Biochemist: The target is a Pvc16 N-terminal domain-containing protein from Pseudomonadota, possibly just one domain of it: MPLFSRLTALSHVIEKHATLPVRISRPDDAPGLFIWPWRIEEDSRVRNSPLPRLPGDAPLIRVPAPVIHFLVLAGTQLDEATIATLEAARLALLETPVFEAGNGRVSVAPAVMTAGELTDLFTAAAIPLRLCLAYTLRSSA

The starting design is a 68-residue minibinder: SDDDELSPAEEAALIQFFNQLLGLSGDEARELKNRMLAQAETKAQRDEIRFAYRIVMGGAADEDERRS

How does it sit?

Structural biologist: Every structure and outcome here is a computed prediction, with no laboratory measurement behind it. The binder mainly uses helices 1 and 3. On helix 1, I15, F18 and L22 cover a patch made of target L3, F4 and the strand from P37 to I40, while N19 hydrogen-bonds to the backbone of target I40. On helix 3, E48 bonds to the backbone of target L3 and F4, and F51, A52 and I55 gather around that same F4.

Biochemist: What does the binder mutation P8D do?

Structural biologist: It is predicted to be tolerated, with no real gain, so the starting design stays. The proline in helix 1 grazes target P64, and aspartate rests against it more fully, apparently to little effect.

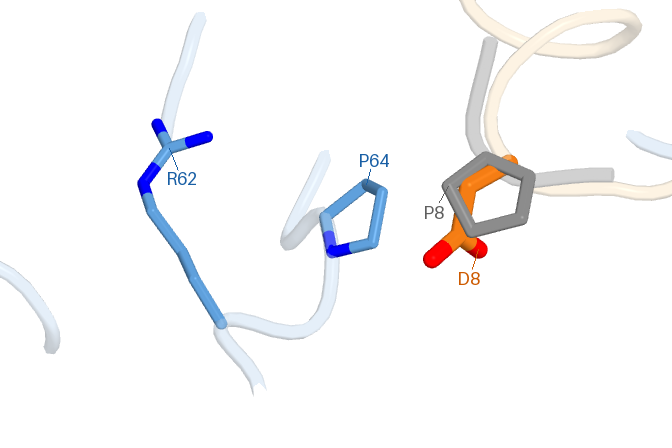
Binder mutation P8D, with the old side chain in gray, the new one in orange, and target R62 and P64 in blue. In every panel, a dashed line is a polar contact in that particular model; the text follows the consensus of the predictions, so the two can differ.

Biochemist: And V56G, in helix 3?

Structural biologist: This variant is predicted to be advantageous and becomes the best design so far. Valine and glycine both only brush target R26, but contacts shift elsewhere. Binder L22 moves from target W38 to L121 and A124, and binder I15 reaches target P66, while binder F18 and F51 lose target R39 and I24, respectively. Removing the branched side chain may let the binder settle differently.

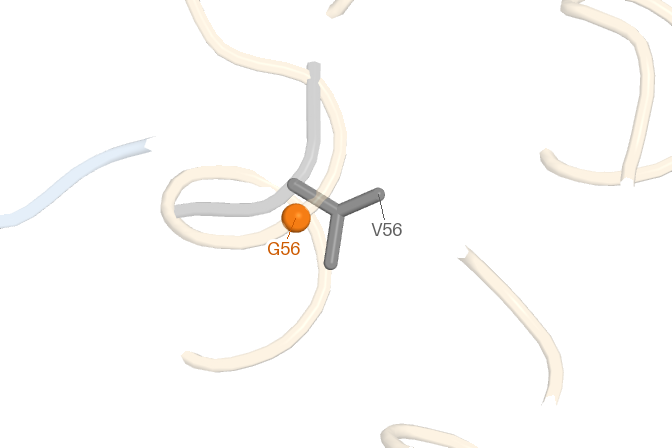
Binder mutation V56G, with no target residue near enough to draw.

Biochemist: How about T42S?

Structural biologist: The prediction is neutral, and T42 stays. Neither side chain engages the target consistently from this loop, although binder I15 loses target P66.

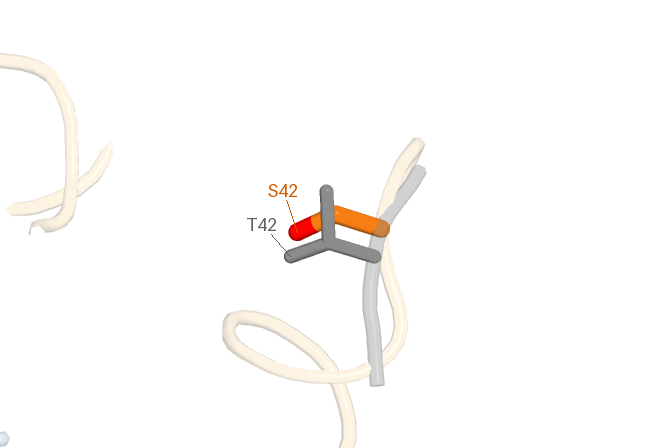
Binder mutation T42S, with no target residue in drawing range.

Biochemist: What happens with E48Y?

Structural biologist: It is predicted to be severely damaging and is dropped. The glutamate in helix 3 lies against target P2 and L3 and hydrogen-bonds to the backbone of L3 and F4. With tyrosine, the binder cannot be placed reliably. A carboxylate suits exposed backbone NH groups near the start of a helix, and a bulky phenol probably cannot take its place.

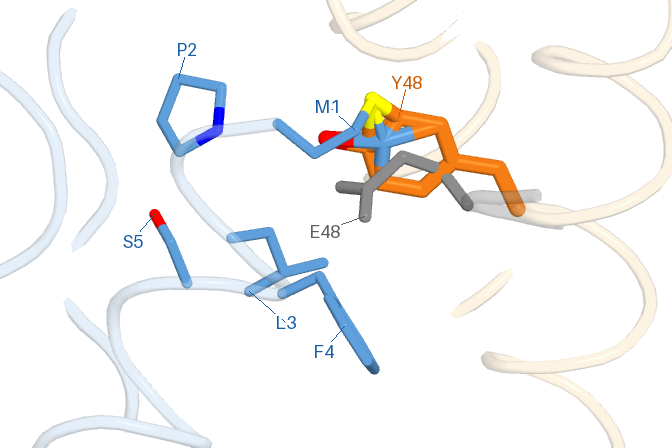
Binder mutation E48Y beside target M1 through S5.

Biochemist: And E48F?

Structural biologist: That is also predicted to be severely damaging, so E48 remains. Again no dependable binding arrangement emerges. Phenylalanine has no polar group to accept the glutamate's hydrogen bonds, which is a likely cause.

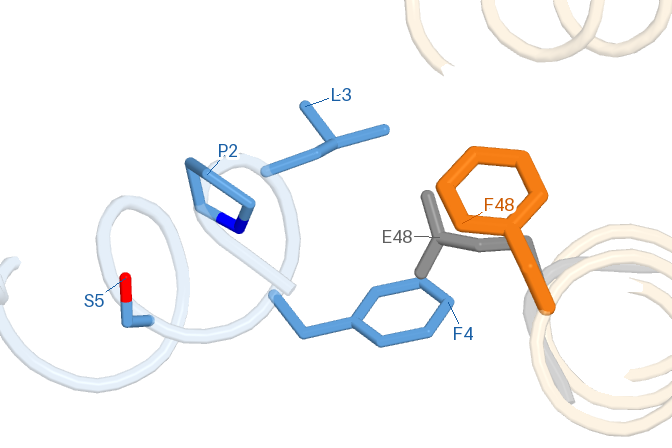
Binder mutation E48F beside target P2, L3, F4 and S5.

Biochemist: What about I55K, further along helix 3?

Structural biologist: The predicted effect is highly damaging, and it is discarded. Isoleucine nestles among target F4, I24 and P37, with its backbone bonded to that of target R26. Lysine leaves the binder's placement uncertain, plausibly because burying a charge in this hydrophobic pocket is costly.

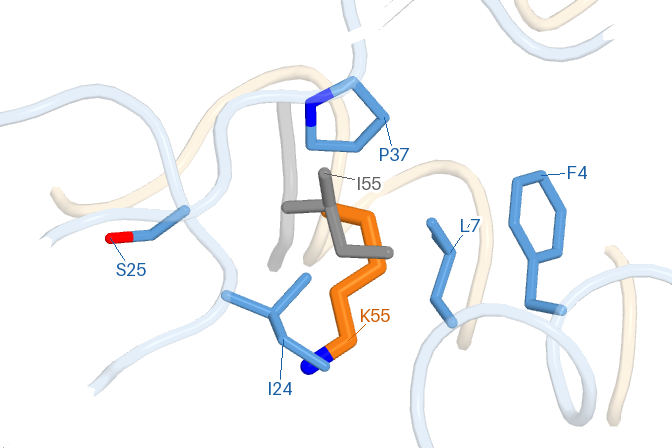
Binder mutation I55K among target F4, L7, I24, S25 and P37.

Biochemist: How does I55L fare?

Structural biologist: It too is predicted to be highly damaging, so I55 stays. Leucine keeps target F4 and I24 but loses P37 and the backbone bond to R26. Binder E48 also loses its bond to target F4, and binder I15 leaves target P66. Since leucine is similarly hydrophobic, the pocket seems to need isoleucine's shape, branched close to the backbone.

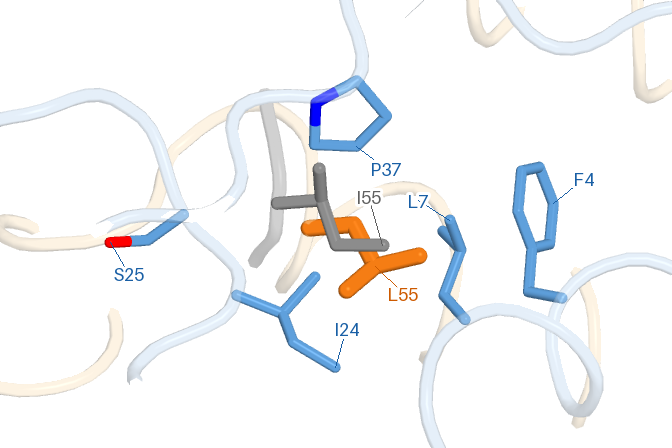
Binder mutation I55L among target F4, L7, I24, S25 and P37.

Biochemist: Back at position 48, what does E48M do?

Structural biologist: It is predicted to be damaging, though less so than the aromatics, and is not kept. Methionine contacts target M1 and F4 but makes none of the glutamate's hydrogen bonds. Binder F18 loses target F4, while the backbones of binder L21 and G56 gain bonds to target R26. A flexible chain may fit more easily than a ring while still lacking the needed polarity.

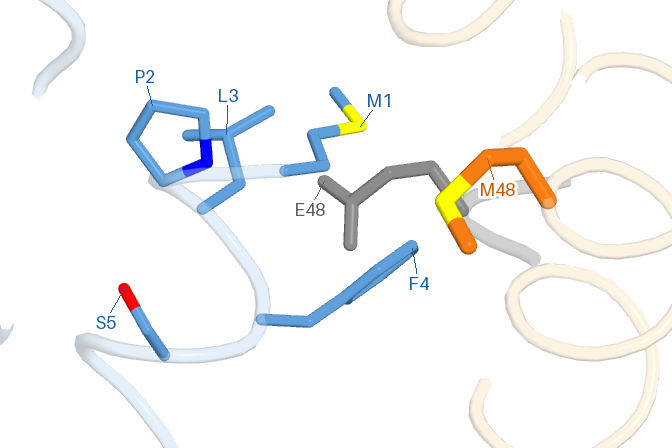
Binder mutation E48M beside target M1 through S5.

Biochemist: And N19Q, in helix 1?

Structural biologist: This mutation is predicted to be very damaging, and N19 is retained. Asparagine leans on target R39 and bonds to the backbone of target I40, whereas glutamine yields no trustworthy placement. Both carry an amide, so the extra methylene may put that group out of register with the strand.

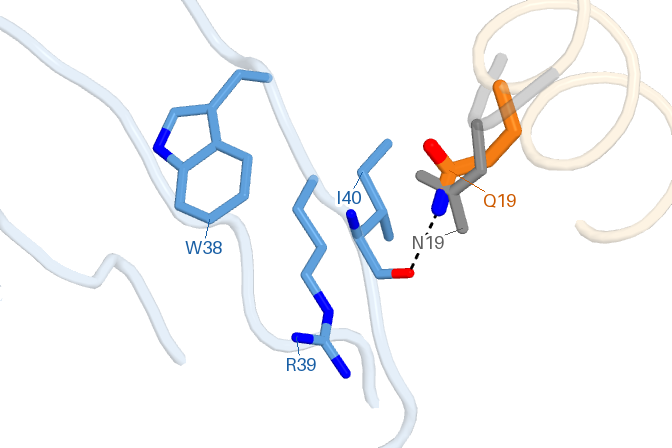
Binder mutation N19Q next to target W38, R39 and I40.

Biochemist: What does N34D change?

Structural biologist: It is predicted to be tolerated, without earning a place in the design. This helix 2 position has no lasting contact with the target as either amide or acid. Elsewhere, binder I15 slips off target P66.

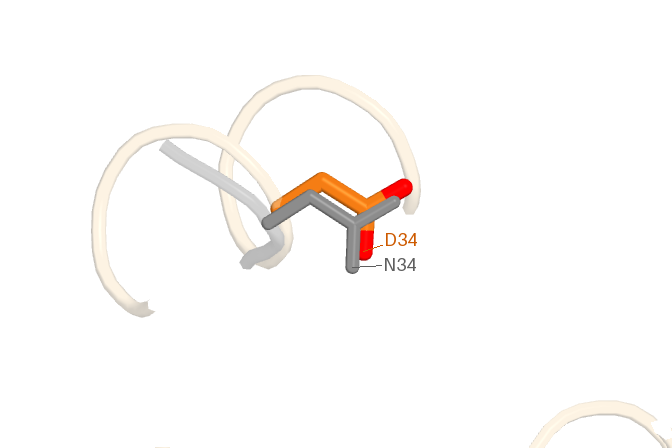
Binder mutation N34D, with no target residue close enough to show.

Biochemist: And A12S, in helix 1?

Structural biologist: It comes out neutral in the prediction, so A12 stays. Alanine's faint contact with target E42 disappears with serine, as does the contact between binder I15 and target P66. Neither appears to matter much.

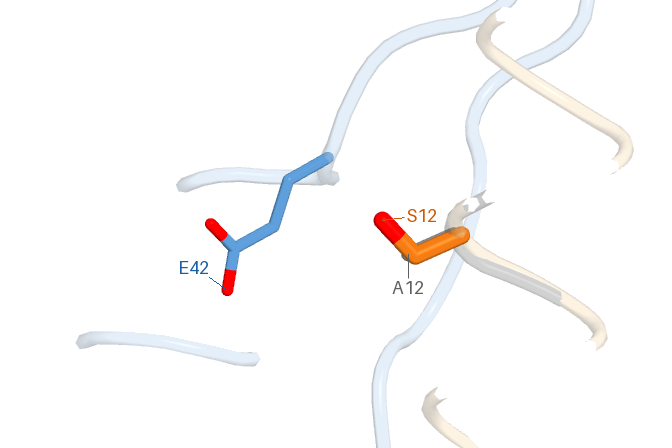
Binder mutation A12S near target E42.

Biochemist: What about L22A?

Structural biologist: It is predicted to be strongly damaging and is set aside. Leucine reaches from helix 1 to target L121, A124 and A125, while alanine only skims A124. Binder E11 picks up target P66, and binder E48 gains hydrogen bonds to target S5, but these apparently cannot offset uncovering that hydrophobic helix surface.

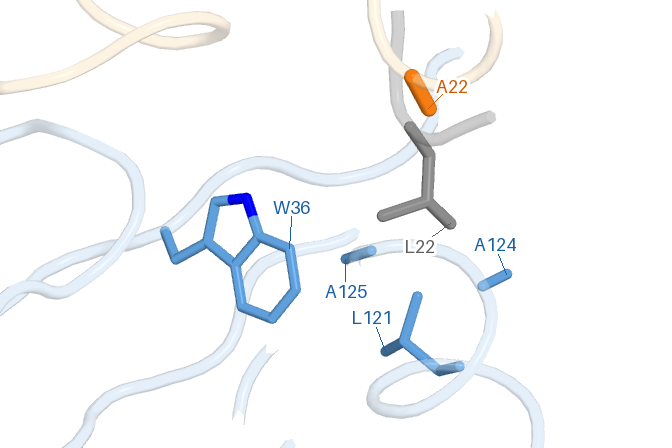
Binder mutation L22A facing target W36, L121, A124 and A125.

Biochemist: How does G59K do, in helix 4?

Structural biologist: It is predicted to be advantageous and joins V56G in the best design so far. Glycine has no persistent partner, whereas lysine lightly contacts target D28, suggesting a favorable pairing of charges. The backbones of binder L21, L22 and G56 also gain hydrogen bonds to target R26, while binder I15 loses target P66. The benefit may therefore be partly indirect.

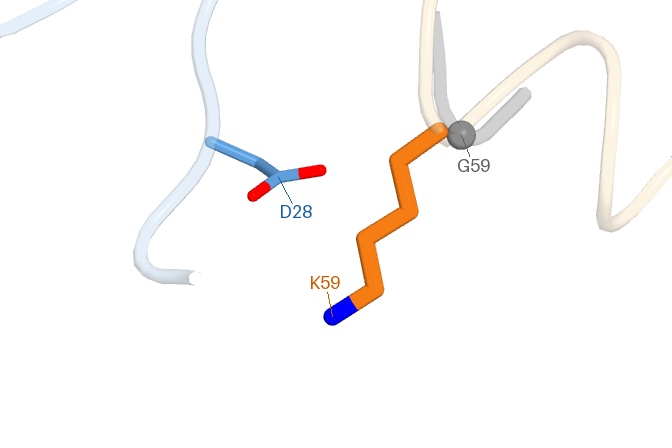
Binder mutation G59K near target D28.

Biochemist: And F51I, in helix 3?

Structural biologist: The predicted effect is advantageous, making this the best design so far. Both side chains sit against target F4. Binder L22 gains target W36, while binder L14 and I15 lose target F4 and L3, respectively. The smaller residue may let the helices seat better, but the contacts give no clear explanation.

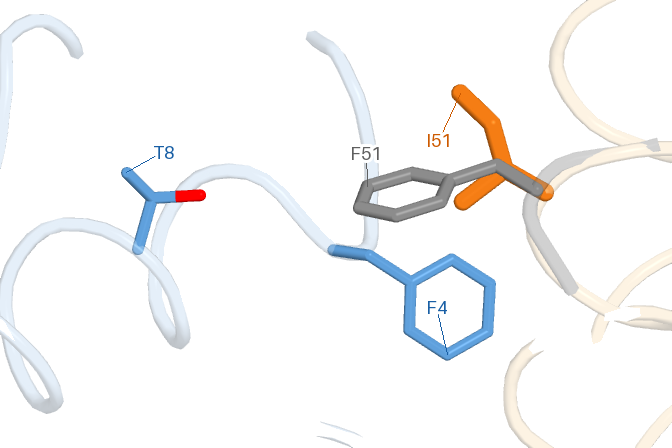
Binder mutation F51I beside target F4 and T8.

Biochemist: What does D4L do?

Structural biologist: It is predicted to be tolerated but is not carried forward. In this loop near the binder's N-terminus, neither aspartate nor leucine settles onto the target.

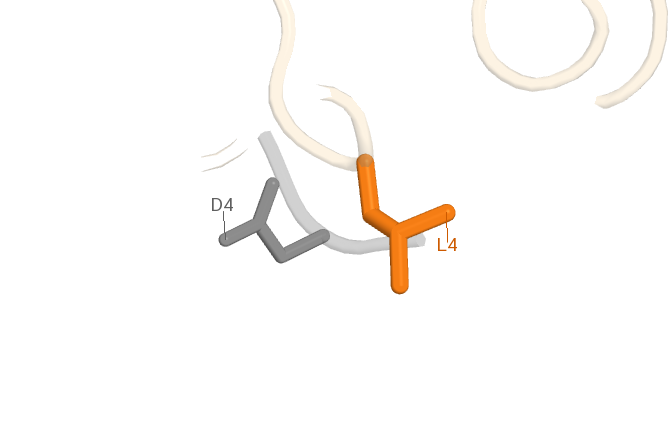
Binder mutation D4L, with no target residue near enough to draw.

Biochemist: And its neighbor, E5M?

Structural biologist: The prediction is essentially unchanged, so E5 stays. Glutamate and methionine both merely graze target M1, so the added hydrophobicity brings no new packing.

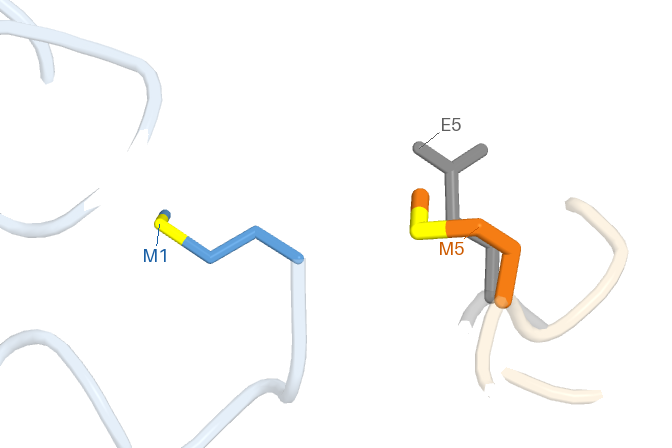
Binder mutation E5M near target M1.

Biochemist: What about D4F?

Structural biologist: That variant is predicted to be tolerated, and the best design so far stands. Like aspartate, the ring finds no stable partner on the target. Binder M57 gains contact with target R26, without evident benefit.

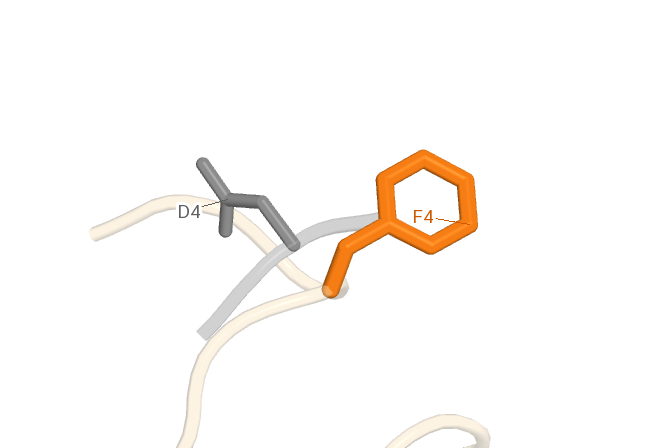
Binder mutation D4F, with no target residue in drawing range.

Biochemist: Which design is best overall?

Structural biologist: The one carrying F51I, V56G and G59K. It is predicted to be far better than the start, with a confidently modelled interface: SDDDELSPAEEAALIQFFNQLLGLSGDEARELKNRMLAQAETKAQRDEIRIAYRIGMGKAADEDERRS

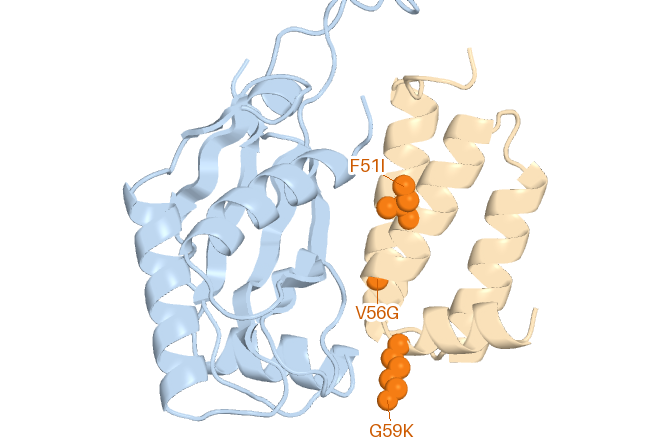
The final complex, with the target in pale blue, the binder in pale orange, and side chains that differ from the start as orange spheres.

Biochemist: So what does this target want from a binder?

Structural biologist: The predictions favor closely fitted hydrophobic side chains with precise polar anchors. Binder position 55 needs isoleucine among target F4, I24 and P37, and position 22 needs leucine's reach across target W36, L121, A124 and A125. At binder position 51, isoleucine is preferred to phenylalanine against target F4. Binder F18 covers target F4, P37 and I40, though no variant tests it.

The favored anchors are glutamate at binder position 48, bonding to the backbone of target L3, and asparagine at 19, bonding to the backbone of target I40. Glycine at 56 and lysine at 59 suit the loop holding target R26 and D28, where binder backbone bonds to the arginine and the lysine meets the aspartate.

The predictions argue against aromatic or nonpolar replacements at binder position 48, lysine at 55 and trimming 22 to alanine. Even conservative swaps, such as leucine at 55 or glutamine at 19, are best avoided, while the mutations tried at peripheral positions 4, 5, 8, 12, 34 and 42 offer little either way.